# Nanobody replacements against a bacteriocin immunity protein

The target is a bacteriocin immunity protein from Candidatus Pacearchaeota archaeon.

Target sequence: MAKNDYEKKTAKEMLNLVEQYIKSQDKKPFAEKLNKLSNDVYYKNQSRVSQKMIDLSLAIHSFTQACLSGGRFQDLEEFVPDLKEIIGG

Starting nanobody, numbered sequentially rather than by an antibody scheme: EVQLVESGGGLVQAGGSLRLSCAASGSTFSTYPVGWYRQAPGKQRVVVASISSNGNTYYSNSVKGRFTISRDNAKNTVYLQMNSLKPEDTAVYYCWLLDESNTMYWGQGTQVTVSS

All structures and outcomes here come from computational prediction, and none has been measured in an experiment.

## The CDR2 and CDR3 loops

The first mutant carries N54S in CDR2. The starting design, which serves as the running best, cannot be placed reliably on the target, so no contacts can be assigned to its Asn54 or any of its other residues. Predicted binding is essentially unchanged. The pose remains uncertain with the smaller serine, and the replacement is not kept.

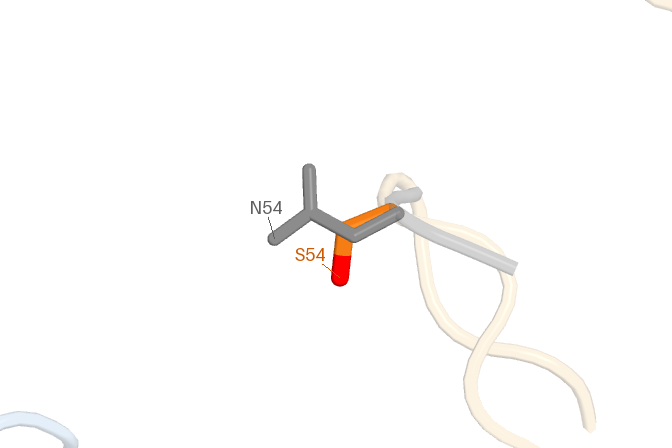
N54S, with the old binder laid onto the new pose, the old side chain gray and the new one orange; target residues, blue in other close-ups, are too distant to be drawn. Only one of the repeated predictions is pictured each time, with dashes for its possible hydrogen bonds; some don't hold up in repeat predictions, and the text doesn't count them.

The next mutant pairs L98A with N102T in CDR3, shortening a hydrophobic side chain and exchanging one polar residue for another. The modelled interface is about as good as before, and the starting design stays. Binder Ala98 forms a backbone hydrogen bond to target Tyr43, while binder Thr102 only grazes target Asn35, His61 and Gln65. These contacts probably bury too little surface to matter.

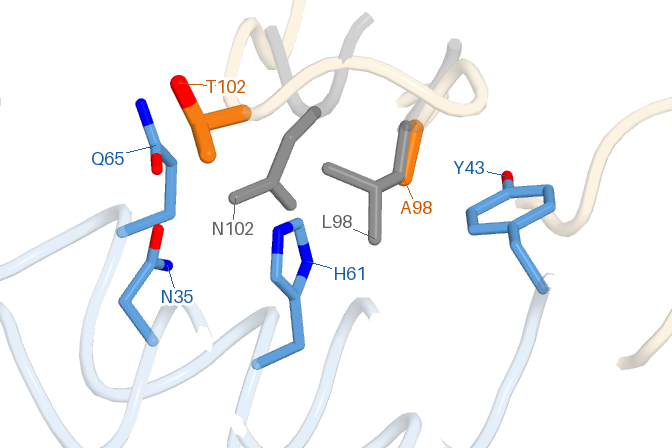
L98A and N102T with target Asn35, Tyr43, His61 and Gln65, the old binder laid onto the new pose.

S52Y and Y58L together add an aromatic ring at one CDR2 position and remove one from another. The pair is predicted to weaken binding and is dropped. With no reliable pose on either side of the comparison, contacts cannot explain the loss, and neither replacement can be singled out.

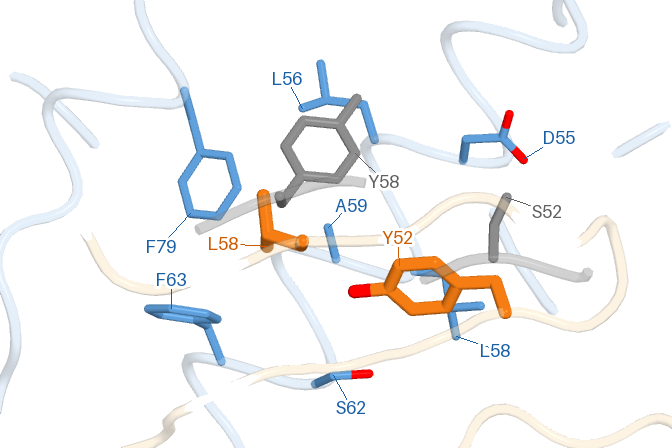
S52Y and Y58L with target residues including Asp55, Leu58, Ala59, Phe63 and Phe79.

Y58F retains the ring of binder Tyr58 and removes only its hydroxyl. Predicted binding stays about level, so the running best is unchanged. The binder still has no dependable placement, leaving the role of the ring unresolved.

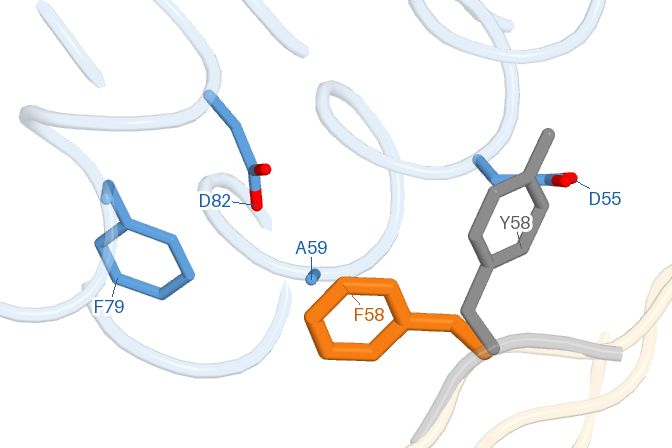
Y58F with target Asp55, Ala59, Phe79 and Asp82, the old binder laid onto the new pose.

In CDR3, W96H exchanges a large indole for a smaller, more polar ring. This makes no appreciable difference to predicted binding, and binder Trp96 stays. Because the pose is again uncertain, the result says little about what tryptophan might contribute to a well-formed interface.

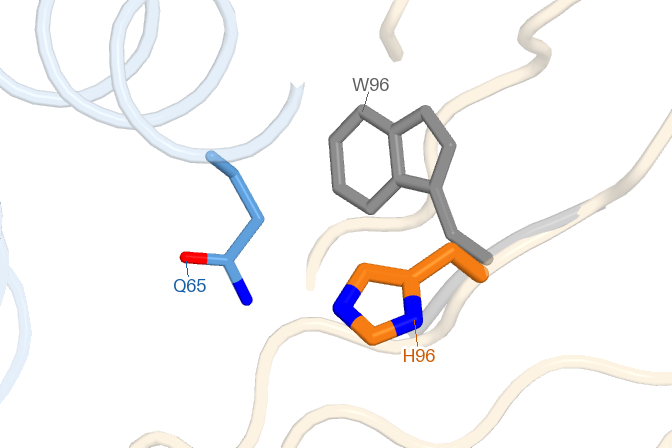
W96H with target Gln65, the old binder laid onto the new pose.

N56R puts a long, positively charged side chain in place of a short amide in CDR2. The modelled interface neither improves nor deteriorates noticeably. Binder Arg56 lies against target Gln51 and Asp55, but proximity to an acidic residue appears insufficient here, and the arginine is not carried forward.

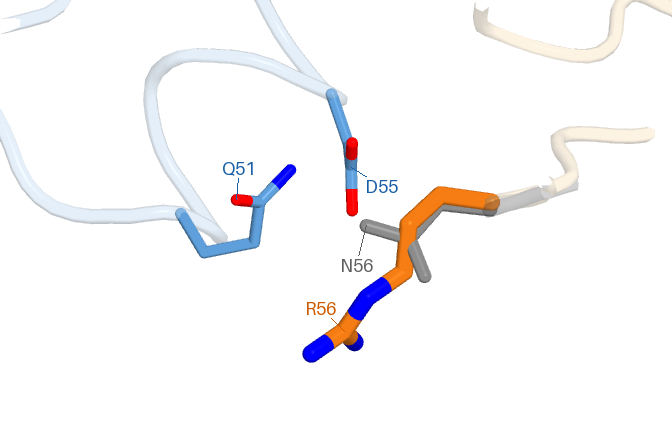
N56R with target Gln51 and Asp55, the old binder laid onto the new pose.

E100L trades a negative charge in CDR3 for a hydrophobic side chain. Predicted binding is much the same, and binder Glu100 is retained. The mutant's placement is too uncertain to identify any partner for the leucine.

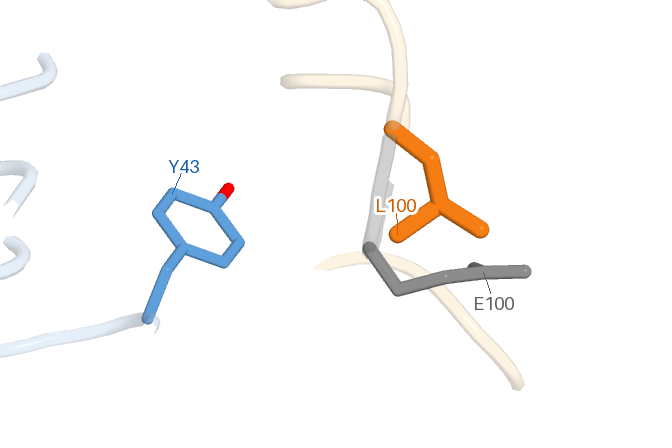
E100L with target Tyr43.

Another mutant combines N54S in CDR2 with W96D, which puts a short acid in place of the CDR3 tryptophan. The combination is about neutral for predicted binding and is set aside. Neither new residue maintains contact with the target, consistent with the lack of effect.

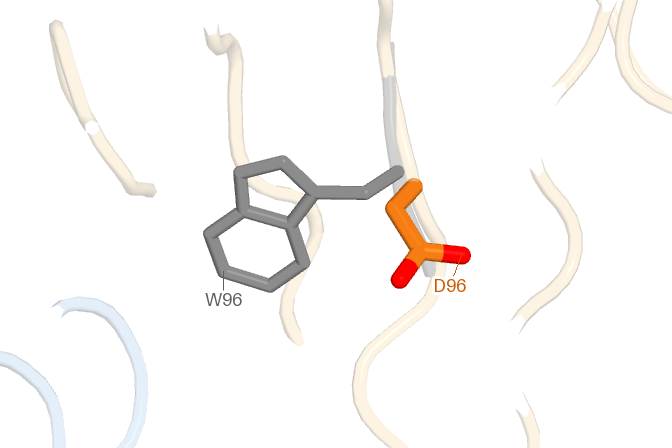
W96D, with the old binder laid onto the new pose and no target residue near enough to be drawn.

Y58W and L98W introduce tryptophan into CDR2 and CDR3, at positions with no assignable contacts in the running best. The modelled interface improves greatly, and this mutant becomes the running best. Binder Trp58 rests against target Ala59, Glu78 and Phe79. Binder Trp98 sits among target Asn39, Tyr42, Tyr43, Leu58 and His61, with hydrogen bonds to Asn39 and His61 and a backbone hydrogen bond to Tyr43.

The broad indole rings plausibly anchor the binder at two patches of the target's helices, covering aromatic and aliphatic surface that smaller residues leave exposed. Binder Ala98 made the same backbone bond without a gain, which suggests that this bond alone is not enough. Since the tryptophans arrive together, their separate contributions are unknown.

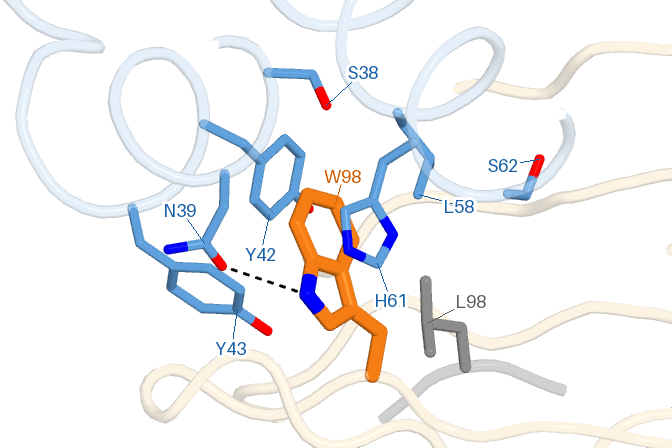
L98W with target residues including Asn39, Tyr42, Tyr43, Leu58 and His61.

## CDR2 near target Gln51 and Asp55

With both tryptophans in place, S52D alters a CDR2 serine that lightly brushes target Tyr42 and Leu58. Predicted binding is weaker, and the serine stays. Binder Asp52 lies close to target Asp55, so repulsion between the two negative charges is a likely cause. Contacts also shift elsewhere: binder Pro33 loses its packing against target Tyr43, while binder Trp106 gains contact with target Ser69.

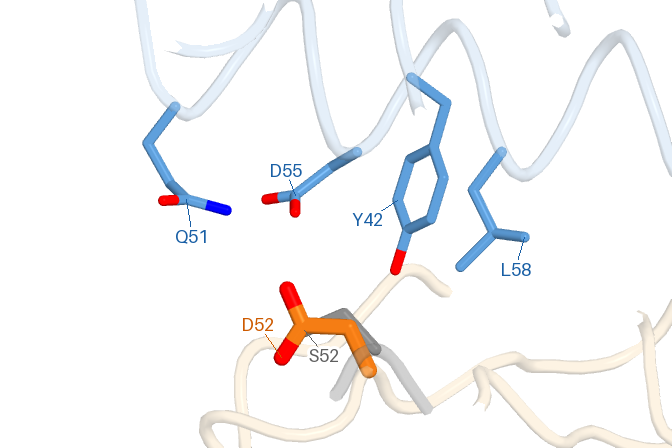
S52D with target Tyr42, Gln51, Asp55 and Leu58.

N56S shortens a CDR2 residue that rests against target Gln51. It is predicted to strengthen binding by a large margin and joins the two tryptophans in the running best. Binder Ser56 preserves the packing and forms hydrogen bonds to target Gln51 and Asp55, and binder Asn54 gains its own hydrogen bond to target Gln51.

A small hydroxyl side chain seems to let the loop meet this polar patch at a suitable distance for hydrogen bonding. Arginine at the same position reached both target residues without forming such bonds, although that mutant lacked the two added tryptophans.

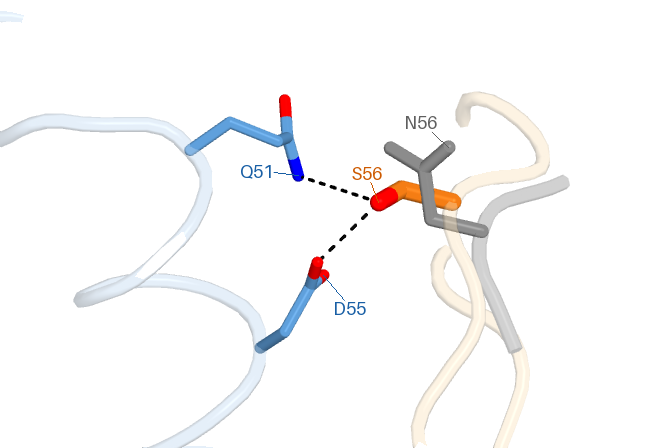
N56S with target Gln51 and Asp55.

T57R changes the adjacent CDR2 residue, a threonine in marginal contact with target Asp55. The modelled interface deteriorates, and the replacement is discarded. Despite its opposite charge, binder Arg57 makes no salt bridge to that aspartate and remains just as peripheral. In the framework, binder Tyr37 loses its packing against target Ser62 and binder Asn61 comes against target Glu78. A small shift of the whole binder may be responsible, since the local contacts offer no explanation.

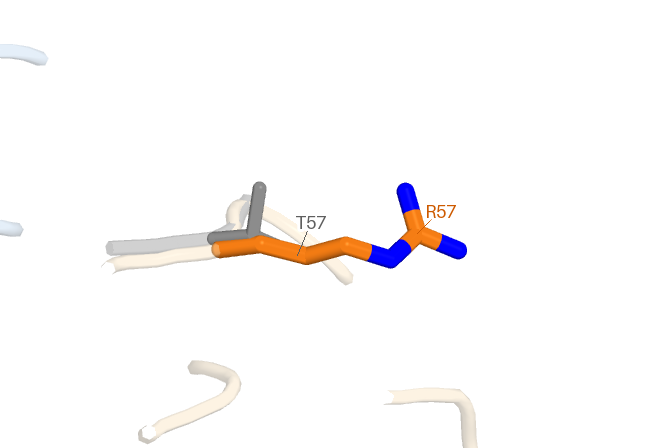
T57R, with no target residue near enough to be drawn.

## CDR1 and CDR3 near target Asn39, Tyr42 and Tyr43

D99L removes the charge of a CDR3 aspartate that only skims target Tyr43. Predicted binding is weaker, so binder Asp99 is kept. The leucine engages the tyrosine no more closely, and packing is lost between binder Val46 and target Gln74 and between binder Asn102 and target Asn39. The aspartate may support the shape of the loop, or simply suit an exposed position better than a hydrophobic residue does.

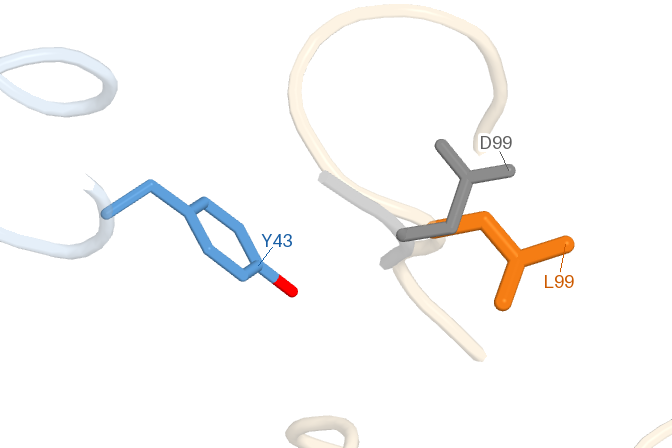
D99L with target Tyr43.

The following mutant combines D99L with P33G in CDR1, where binder Pro33 nestles against target Tyr42, Tyr43 and Leu58. The modelled interface deteriorates sharply, and neither replacement is kept. Binder Gly33 hardly reaches those residues, and binder Leu99 makes only glancing contact with target Asn39 and Tyr43. Farther away, binder Tyr37 loses its packing against target Ser62, binder Gly42 and Gln44 lose hydrogen bonds to target Arg72, and binder Asn61 gains contact with target Glu78.

The loss exceeds that of D99L alone, which points to an added cost from P33G. Glycine removes the proline's nonpolar ring and frees the backbone, and either change could loosen the fit.

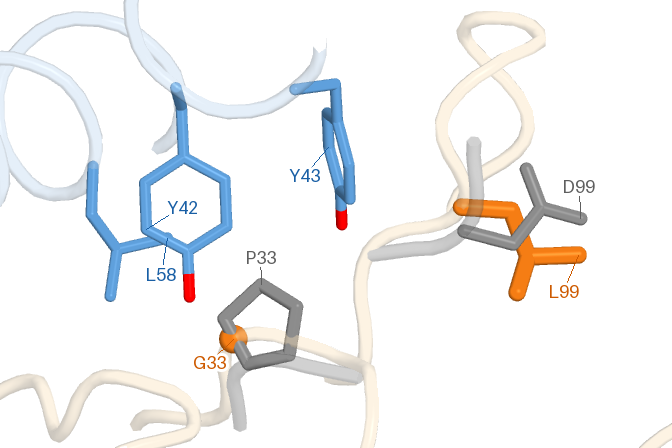
P33G and D99L with target Tyr42, Tyr43 and Leu58.

N102D converts a CDR3 amide into an acid of nearly the same shape. In the running best, binder Asn102 lies against target Asn39 and hydrogen-bonds to target His61. Predicted binding is stronger, and the mutant becomes the running best. Binder Asp102 preserves both contacts, and its carboxylate may be a better partner for the histidine, especially if that ring carries some positive charge.

The contacts alone do not account for the gain, because some disappear elsewhere. Binder Gln44 loses its hydrogen bond to the backbone of target Arg72, binder Val46 its packing against target Gln74, and binder Trp98 its hydrogen bond to target Asn39.

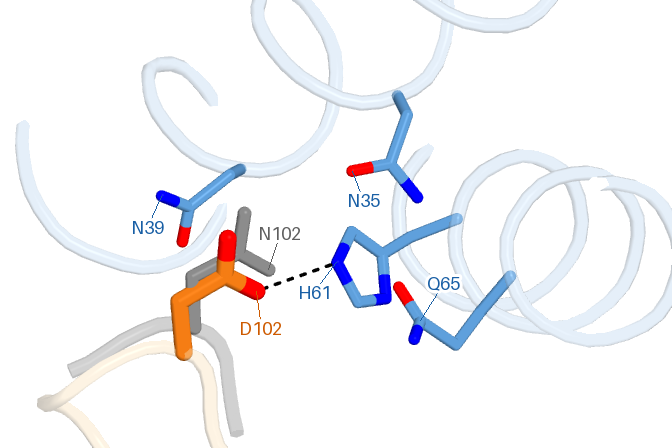
N102D with target Asn35, Asn39, His61 and Gln65.

P33V places a branched hydrophobic residue of similar size where the CDR1 proline meets target Tyr42, Tyr43 and Leu58. It is predicted to weaken binding severely and is not retained. The binder can no longer be placed with confidence, so the valine's contacts are unknown. Together with the glycine mutant, this suggests that the position depends on proline's ring shape or backbone restraint, for which nonpolar bulk alone is no substitute.

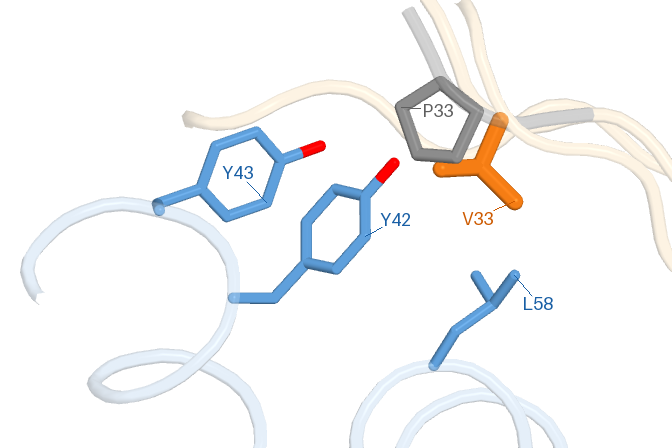
P33V with target Tyr42, Tyr43 and Leu58.

## The interface as a whole

The best design overall carries N56S, Y58W, L98W and N102D. Its predicted binding is far stronger than that of the starting design, and its interface is modelled with confidence.

Final sequence: EVQLVESGGGLVQAGGSLRLSCAASGSTFSTYPVGWYRQAPGKQRVVVASISSNGSTWYSNSVKGRFTISRDNAKNTVYLQMNSLKPEDTAVYYCWLWDESDTMYWGQGTQVTVSS

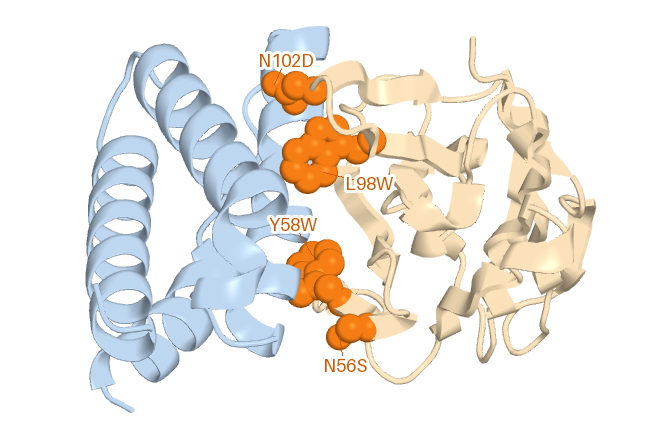
The whole final complex, with the target pale blue, the binder pale orange and the side chains that differ from the start as orange spheres.

The predictions favor large aromatic side chains at binder positions 58 and 98, with tryptophans tested only as a pair. Binder Trp58 covers target Ala59, Phe63, Glu78 and Phe79, while binder Trp98 covers target Asn39, Tyr42, Tyr43, Leu58 and His61. Proline is preferred at binder position 33, where it shares the tyrosine patch. Binder Tyr37, Val47, Trp96 and Met104 add packing around target Ser62, although none was varied once this pose was established.

At the polar sites, the predictions favor short hydrogen-bonding side chains: binder Ser56 against target Gln51 and Asp55, supported by binder Asn54, and binder Asp102 against target His61. They disfavor an acid at binder position 52, close to target Asp55, and glycine or valine in place of binder Pro33. They also disfavor arginine at binder position 57 and leucine at binder position 99, where a side chain that looks complementary to a nearby target residue gains no real contact with it.